The binder covers a patch on a YjgF-like protein from Dikarya, where a long loop of mixed polar and nonpolar residues runs beside two helical stretches. The binder is a helical miniprotein of 76 residues, and its second and third helices face this surface.

Target sequence: MSDSKTQKDDEISTNRMPIQHYQTSNPYESEFGYSRAIRKGPYIFVSGTTSIEPSTGVLLHPTSAYLQSIQIFEEIIRAITALGGSKDDVVRLKLFVRDDEDGSDVGRAMKEVFGSVRPAATMILGVKFVNPDMRVEIEADAVMG

Starting binder: MDVEEALKTIEGVKKLRKYISKELDEIALELIAYVEKNFGGEEKAKGKEAVAKVFISLQEEVARASVEREKELEAQ

Co-folded model of the target and the binder:
């Protein structure tokens, strides 16, 4: 009886799913204490991602919101994959765009990458970024299973 | 831009990197536009993906080289 209860208590303890963290070399992660993405159970949340190359901290594609978006989506998918999910698990995208003129290019990139997945999506225009070359920032939520 | 002079300071290296990154973006977008105009269906999608992947890789190499040079200058 006590062994059964001890095993049951251990099982109850292990039913609380831990948070798995995915980090990159992006310097903001350590500076501000956040993860590139996290997973708790079937839920994966990817932090707002820009076209910063993680190992160098350099912002890529300074002239193109479309190219920034393509790279951002590759990084988001990489983070989800590292946590055991896939592109098909993406259920929500939030897209923050600096210039109104860039909205259609960002939307086109989203359709090209996620058109077969069709996640819920919100695009907000007129956002100001600290780096003047940043044109797009995107966060994503995924649900496995 | 005088490349030899730019490579002598951290600020010059960063300006050179940004210049090169802008030129790479312009070339990538021209090639993507060419693919959009001249191909359809699966070939169009594959062509755009190939261009994007090549130029993401090129941008990463330029960034890496720039940071390495900045570190060399910081060590002086």
């Amino acid at each position: 009886m006590s062994d059964s209860k001890t095993q049951k208590d251990d099982e109850i303890s292990t039913n609380r799913m831990p948070i798995q963290h995915y980090q990159t070399s992006n310097p903001y992660e350590s500076e501000f204490g956040y993860s590139r993405a996290i997973r708790k159970g079937p839920y994966i949340f990817v932090s707002g991602t820009t076209s910063i190359e993680p190992s160098t901290g350099v912002l890529l594609h300074p002239t193109s919101a479309y190219l920034q978006s393509i790279q951002i989506f590759e990084e988001i998918i990489r983070a989800i994959t590292a946590l055991g999910g896939s592109k098909d698990d993406v259920v929500r995208l939030k897209l923050f765009v600096r210039d109104d003129e860039d909205g259609s290019d960002v939307g086109r990139a989203m359709k090209e990458v996620f058109g077969s997945v069709r996640p819920a999506a919100t695009m907000i225009l007129g956002v100001k970024f600290v780096n003047p070359d940043m044109r797009v920032e995107i966060e994503a939520d995924a649900v496995m299973g | 831009m005088d490349v030899e002079e730019a490579l002598k300071t951290i600020e010059g290296v960063k300006k050179l990197r940004k210049y090169i990154s802008k030129e790479l973006d312009e070339i990538a977008l021209e090639l993507i536009a060419y693919v959009e105009k001249n191909f359809g269906g699966e070939e169009k999608a594959k062509g755009k993906e190939a261009v994007a992947k090549v130029f993401i890789s090129l941008q990463e190499e330029v960034a890496r080289a720039s940071v390495e040079r900045e570190k060399e200058l910081e060590a002086q």

All structures and effects on binding described here are computed predictions, not laboratory measurements. Each variant is made from the best design so far, initially the starting binder, and compared with it. Residues belong to the binder unless marked as the target's.

Would you expect R17I, K22E and K53E to help this binder engage the target?

Prediction: No, they should greatly hinder engagement. Ile17 loses arginine's contact with target Val58, while Glu22 still touches target Thr63. Asp25 loses its hydrogen bonds to that threonine, perhaps disturbed by the added negative charge nearby.

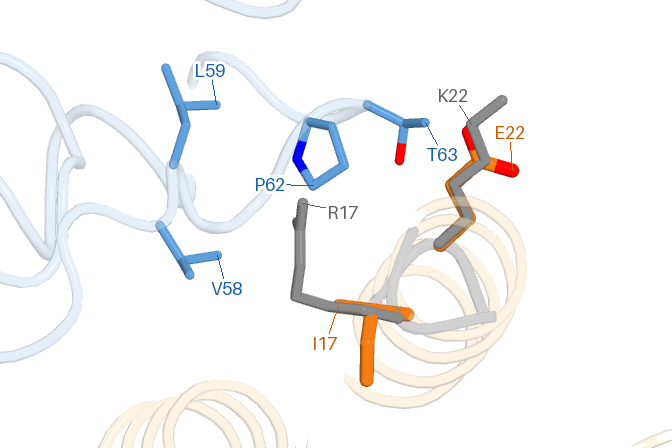
K22E and R17I near target Val58 and Thr63, with old side chains gray, new ones orange and target residues blue. These views use one predicted model apiece and draw its polar contacts as dashes; the description keeps to bonds found in a majority of the models.

Do K18E, F55Y and A63G make this a weaker binder?

Prediction: Yes, it is modelled as much weaker. Reversing the charge of Lys18 removes its salt bridge to target Asp133, and Tyr55 finds no lasting partner. Gly63, lacking alanine's methyl group, only grazes target Thr56 and Val58.

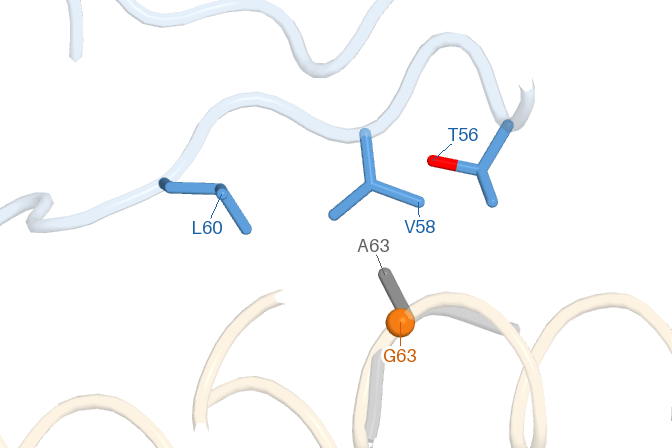
A63G beside target Thr56, Val58 and Leu60.

After L29M, Q59E and A63Y, does the binder attach better than before?

Prediction: No, it should attach far less well. The original residues rest on target Leu67 and the loop. The variant cannot be placed reliably, so contacts cannot explain the drop.

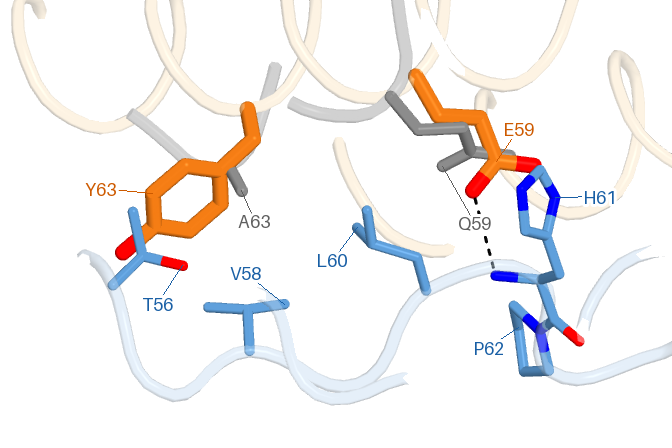
Q59E and A63Y with target Thr56, Val58, Leu60 and His61.

Does Q59S reduce the binder's affinity for the target?

Prediction: No, it raises the expected affinity and is carried forward. The shorter Ser59 keeps contact with target Leu60 but leaves target His61. Helix 3 gains contacts, including a salt bridge from Arg64 to target Glu53, while helix 2 loses some, suggesting that the binder settles differently.

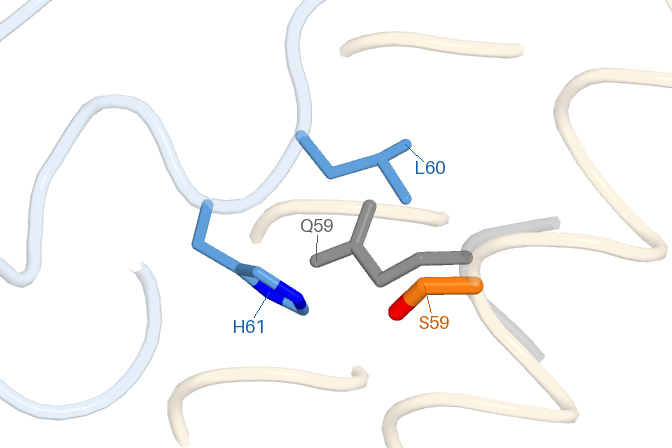
Q59S beside target Leu60 and His61.

Would you expect D25A, I56Y and A63H to help engagement?

Prediction: No, they should hinder it severely. Alanine cannot reproduce Asp25's hydrogen bond to target His61, and rings at 56 and 63 might crowd target Gln71 and Val58. With no dependable placement, this remains conjecture.

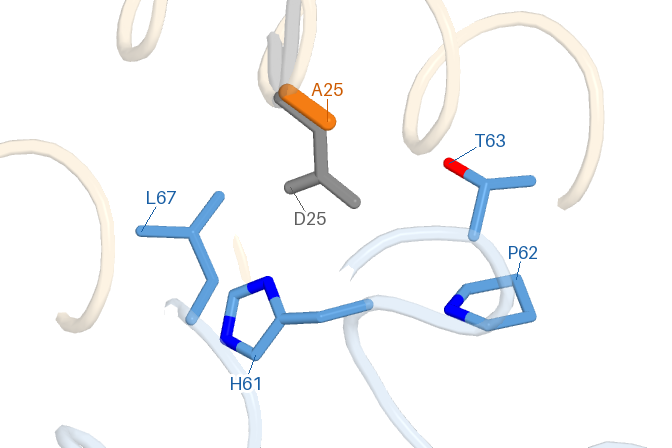
D25A, overlaid on the earlier design's pose, near target His61 and Leu67.

Do K18F, S21F and E60K weaken binding?

Prediction: No, computed binding is stronger, and all three are kept. Positions 18 and 21 had no stable contacts; now both rings lie against target Pro62, and Phe21 also covers target Val58 and Leu60. Lys60 gives up glutamate's hydrogen bond to target Gln71 but brings positive charge beside target Glu53. Nonpolar burial and charge matching may both contribute.

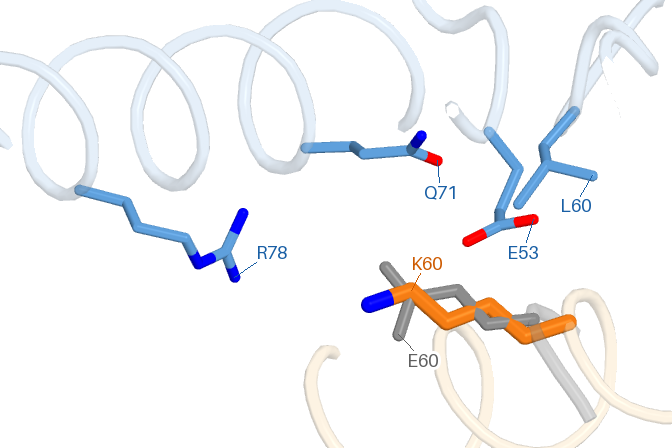
E60K among target Glu53, Gln71 and Arg78.

Can you say whether K22R and F55I make the binder attach better?

Prediction: No, it should attach about as before, so neither is kept. Arg22 leans on target Thr63 as lysine did, and Ile55, like phenylalanine, merely brushes target His61.

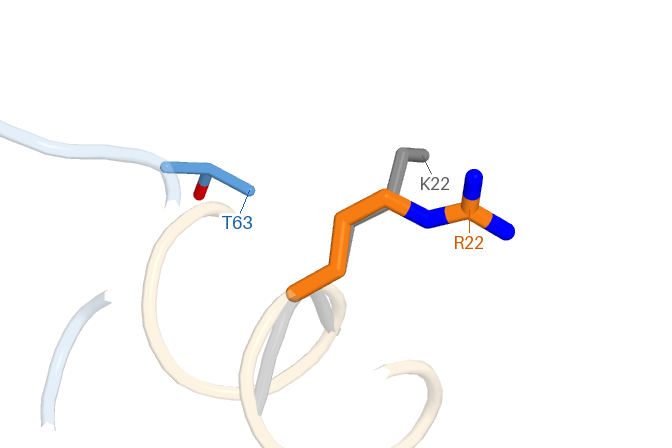
K22R next to target Thr63.

Do S59Q and A63S reduce affinity?

Prediction: No, they raise the predicted affinity, and both join the best design so far. The restored Gln59 keeps contact with target Leu60 and now hydrogen-bonds to the side chain and backbone of target His61. Ser63 preserves alanine's packing and adds a hydrogen bond to target Thr56. Since serine was preferred at 59 earlier, glutamine's value may depend on its neighbours, though the two edits cannot be separated.

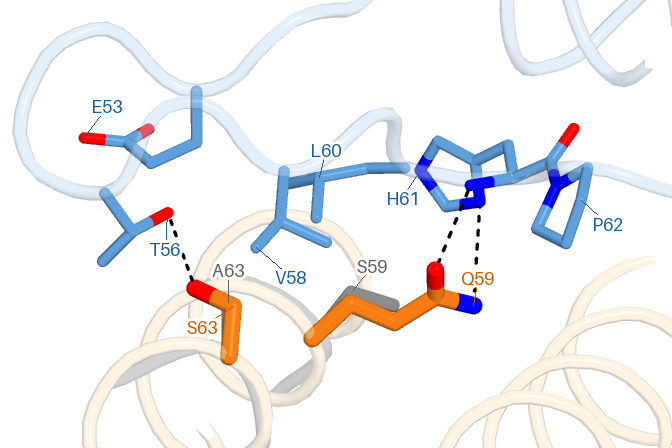
A63S and S59Q with target Thr56, Val58, Leu60 and His61.

Would you expect F55L and S63F to help the binder engage?

Prediction: No, engagement should suffer greatly. Leu55 makes fuller contact with target His61, but Phe63 loses serine's hydrogen bond to target Thr56. Its bulk may also shift the binder, since Arg17 and Phe21 lose contacts with the target loop.

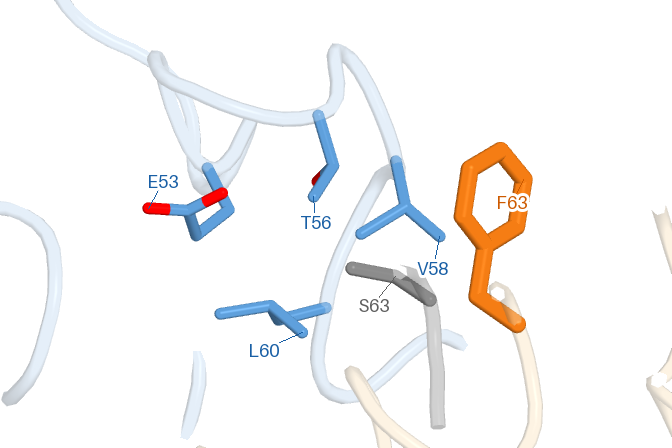
S63F near target Thr56 and Val58.

Do F18M, F21Y and F55E make this a weaker binder?

Prediction: Yes, it is expected to be far weaker. Met18 and Tyr21 keep the same partners. Glu55 now lies against target His61 and Leu67, and Asp25 loses its hydrogen bond to that histidine, possibly because the two acids repel.

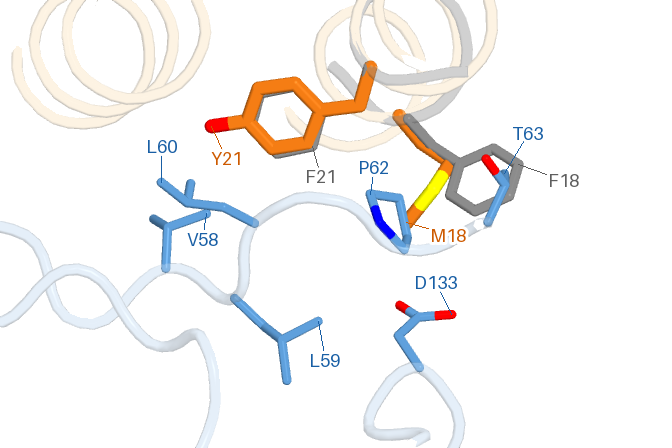
F21Y and F18M with target Val58, Leu60 and Pro62.

After D25S, does the binder attach better?

Prediction: No, it should attach less well. Serine retains a hydrogen bond to target His61 but loses those to target Thr63, along with the packing against target His61 and Leu67. This single edit suggests that aspartate's reach and two accepting oxygens matter.

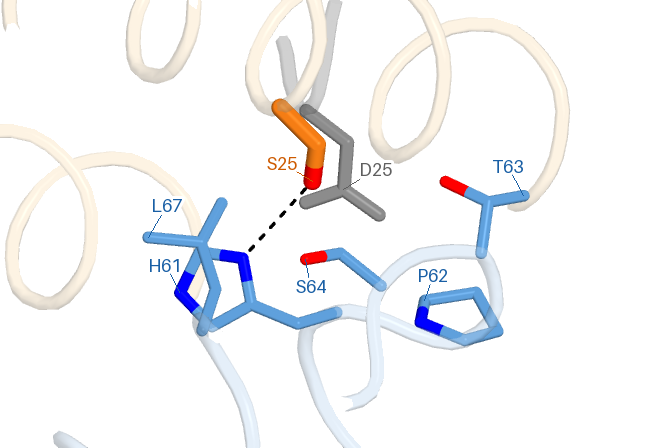
D25S beside target His61, Thr63 and Leu67.

Do F18W and K60N reduce affinity?

Prediction: No, modelled affinity stays about level, and neither is adopted. Trp18 still covers target Pro62 and adds a hydrogen bond to target Asp133. Asn60 trades the salt bridge with target Glu53 for a hydrogen bond, and Ser63 loses its bond to target Thr56, so gains and losses may cancel.

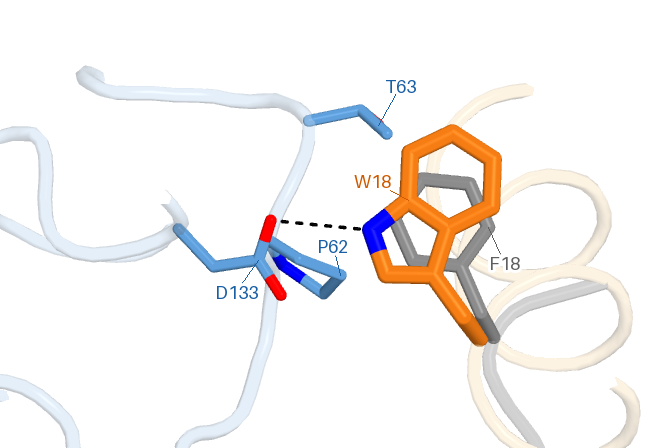
F18W with target Pro62, Thr63 and Asp133.

Would you expect R17L, D25Q and I56T to improve engagement?

Prediction: No, they should hinder it badly. They replace the side chains touching target Val58 and Gln71, plus the aspartate linking target His61 and Thr63. The variant's position is too uncertain to show which matters most.

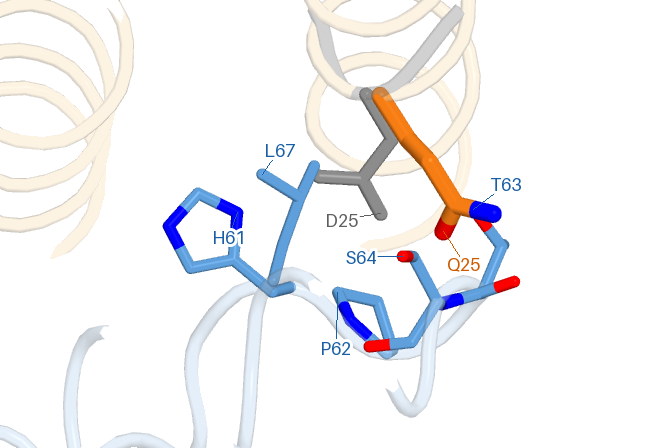
D25Q, overlaid on the earlier design's pose, near target His61 and Thr63.

Does V67I weaken binding?

Prediction: No, computed binding is essentially unchanged, and valine stays. Val67 skims target Thr56 and Val58, whereas isoleucine sits against the latter, apparently too peripheral a gain to matter.

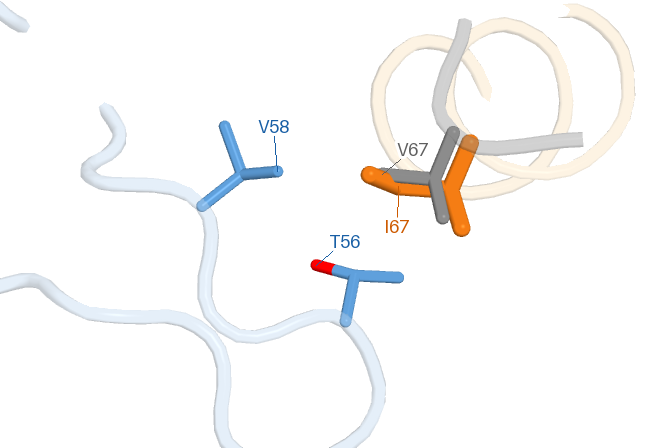
V67I beside target Thr56 and Val58.

Can you say whether F18L, K22R and K48E improve attachment?

Prediction: No, the binder should attach less well. Leu18 and Arg22 keep the existing contacts, but Glu48 turns a salt bridge with target Glu112 into a meeting of like charges. That repulsion may contribute, as may the loss of Asp25's hydrogen bond to target His61.

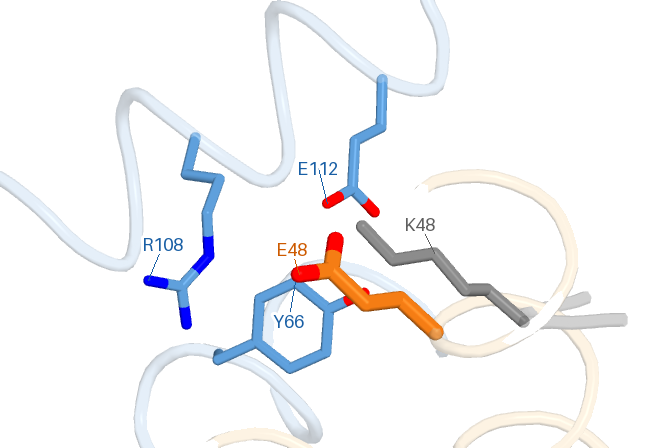
K48E near target Tyr66, Arg108 and Glu112.

Do F18V and A28S reduce affinity?

Prediction: Yes, expected affinity falls. Val18 no longer holds phenylalanine's contact with target Pro62. This seems the likelier cause, since Ser28, like alanine, hardly reaches target Leu67.

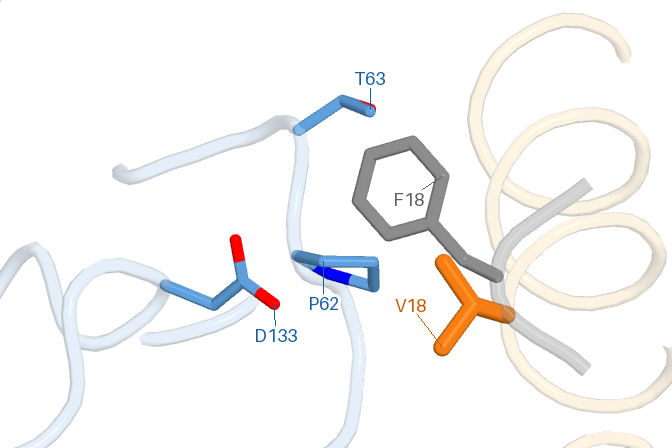
F18V near target Pro62.

Would you expect F21L and S63E to help the binder engage?

Prediction: No, they should hinder it greatly. Leu21 keeps target Pro62 but lets go of target Val58 and Leu60. Glu63 still hydrogen-bonds to target Thr56, yet brings negative charge close to target Glu53. Either could be costly.

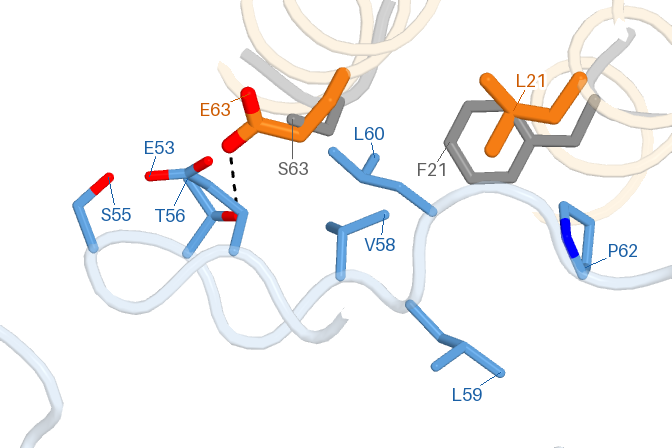
S63E and F21L with target Glu53, Thr56, Val58 and Pro62.

Does R64K make this a weaker binder?

Prediction: No, predicted binding is about the same, and arginine stays. Lys64 rests on target Thr56, which arginine only grazed, with no evident benefit.

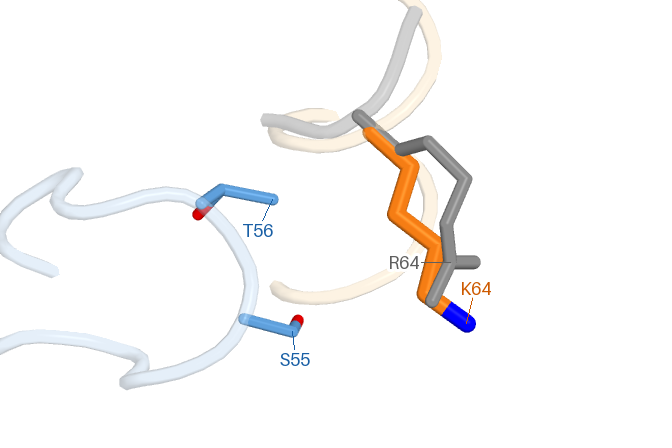
R64K beside target Ser55 and Thr56.

The best design overall carries K18F, S21F, E60K and A63S, with position 59 back to glutamine. It is predicted to bind far better than the starting binder, and its interface is modelled with confidence.

Final binder: MDVEEALKTIEGVKKLRFYIFKELDEIALELIAYVEKNFGGEEKAKGKEAVAKVFISLQKEVSRASVEREKELEAQ

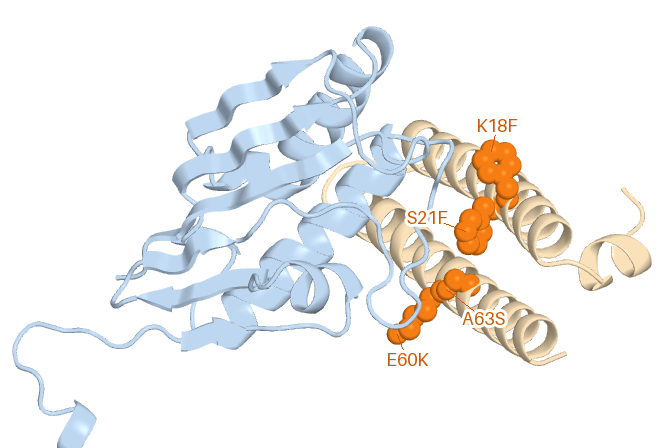
The final complex, with the target pale blue, the binder pale orange and side chains that differ from the start as orange spheres.

The predictions favor a binder that holds the target loop with both helices. On helix 2, they favor aromatic rings at 18 and 21, covering target Pro62, Val58 and Leu60, and aspartate at 25, hydrogen-bonded to target His61 and Thr63. On helix 3, they favor a small polar serine at 63 against target Thr56, and lysines at 48 and 60 facing target Glu112 and Glu53, although asparagine at 60 is tolerated alongside Trp18. Gln59 bonds to target His61 in this setting, but serine does better in the starting one. The conservative swaps K22R, F55I, R64K and V67I make little difference.

The predictions argue against replacing Asp25, shrinking the rings at 18 and 21, putting glycine or a bulky residue at 63, and adding acids near target Glu53, Glu112 or Asp133. Apart from the preference for Asp25 over serine, these warnings rest on combined edits and are less certain for any one position.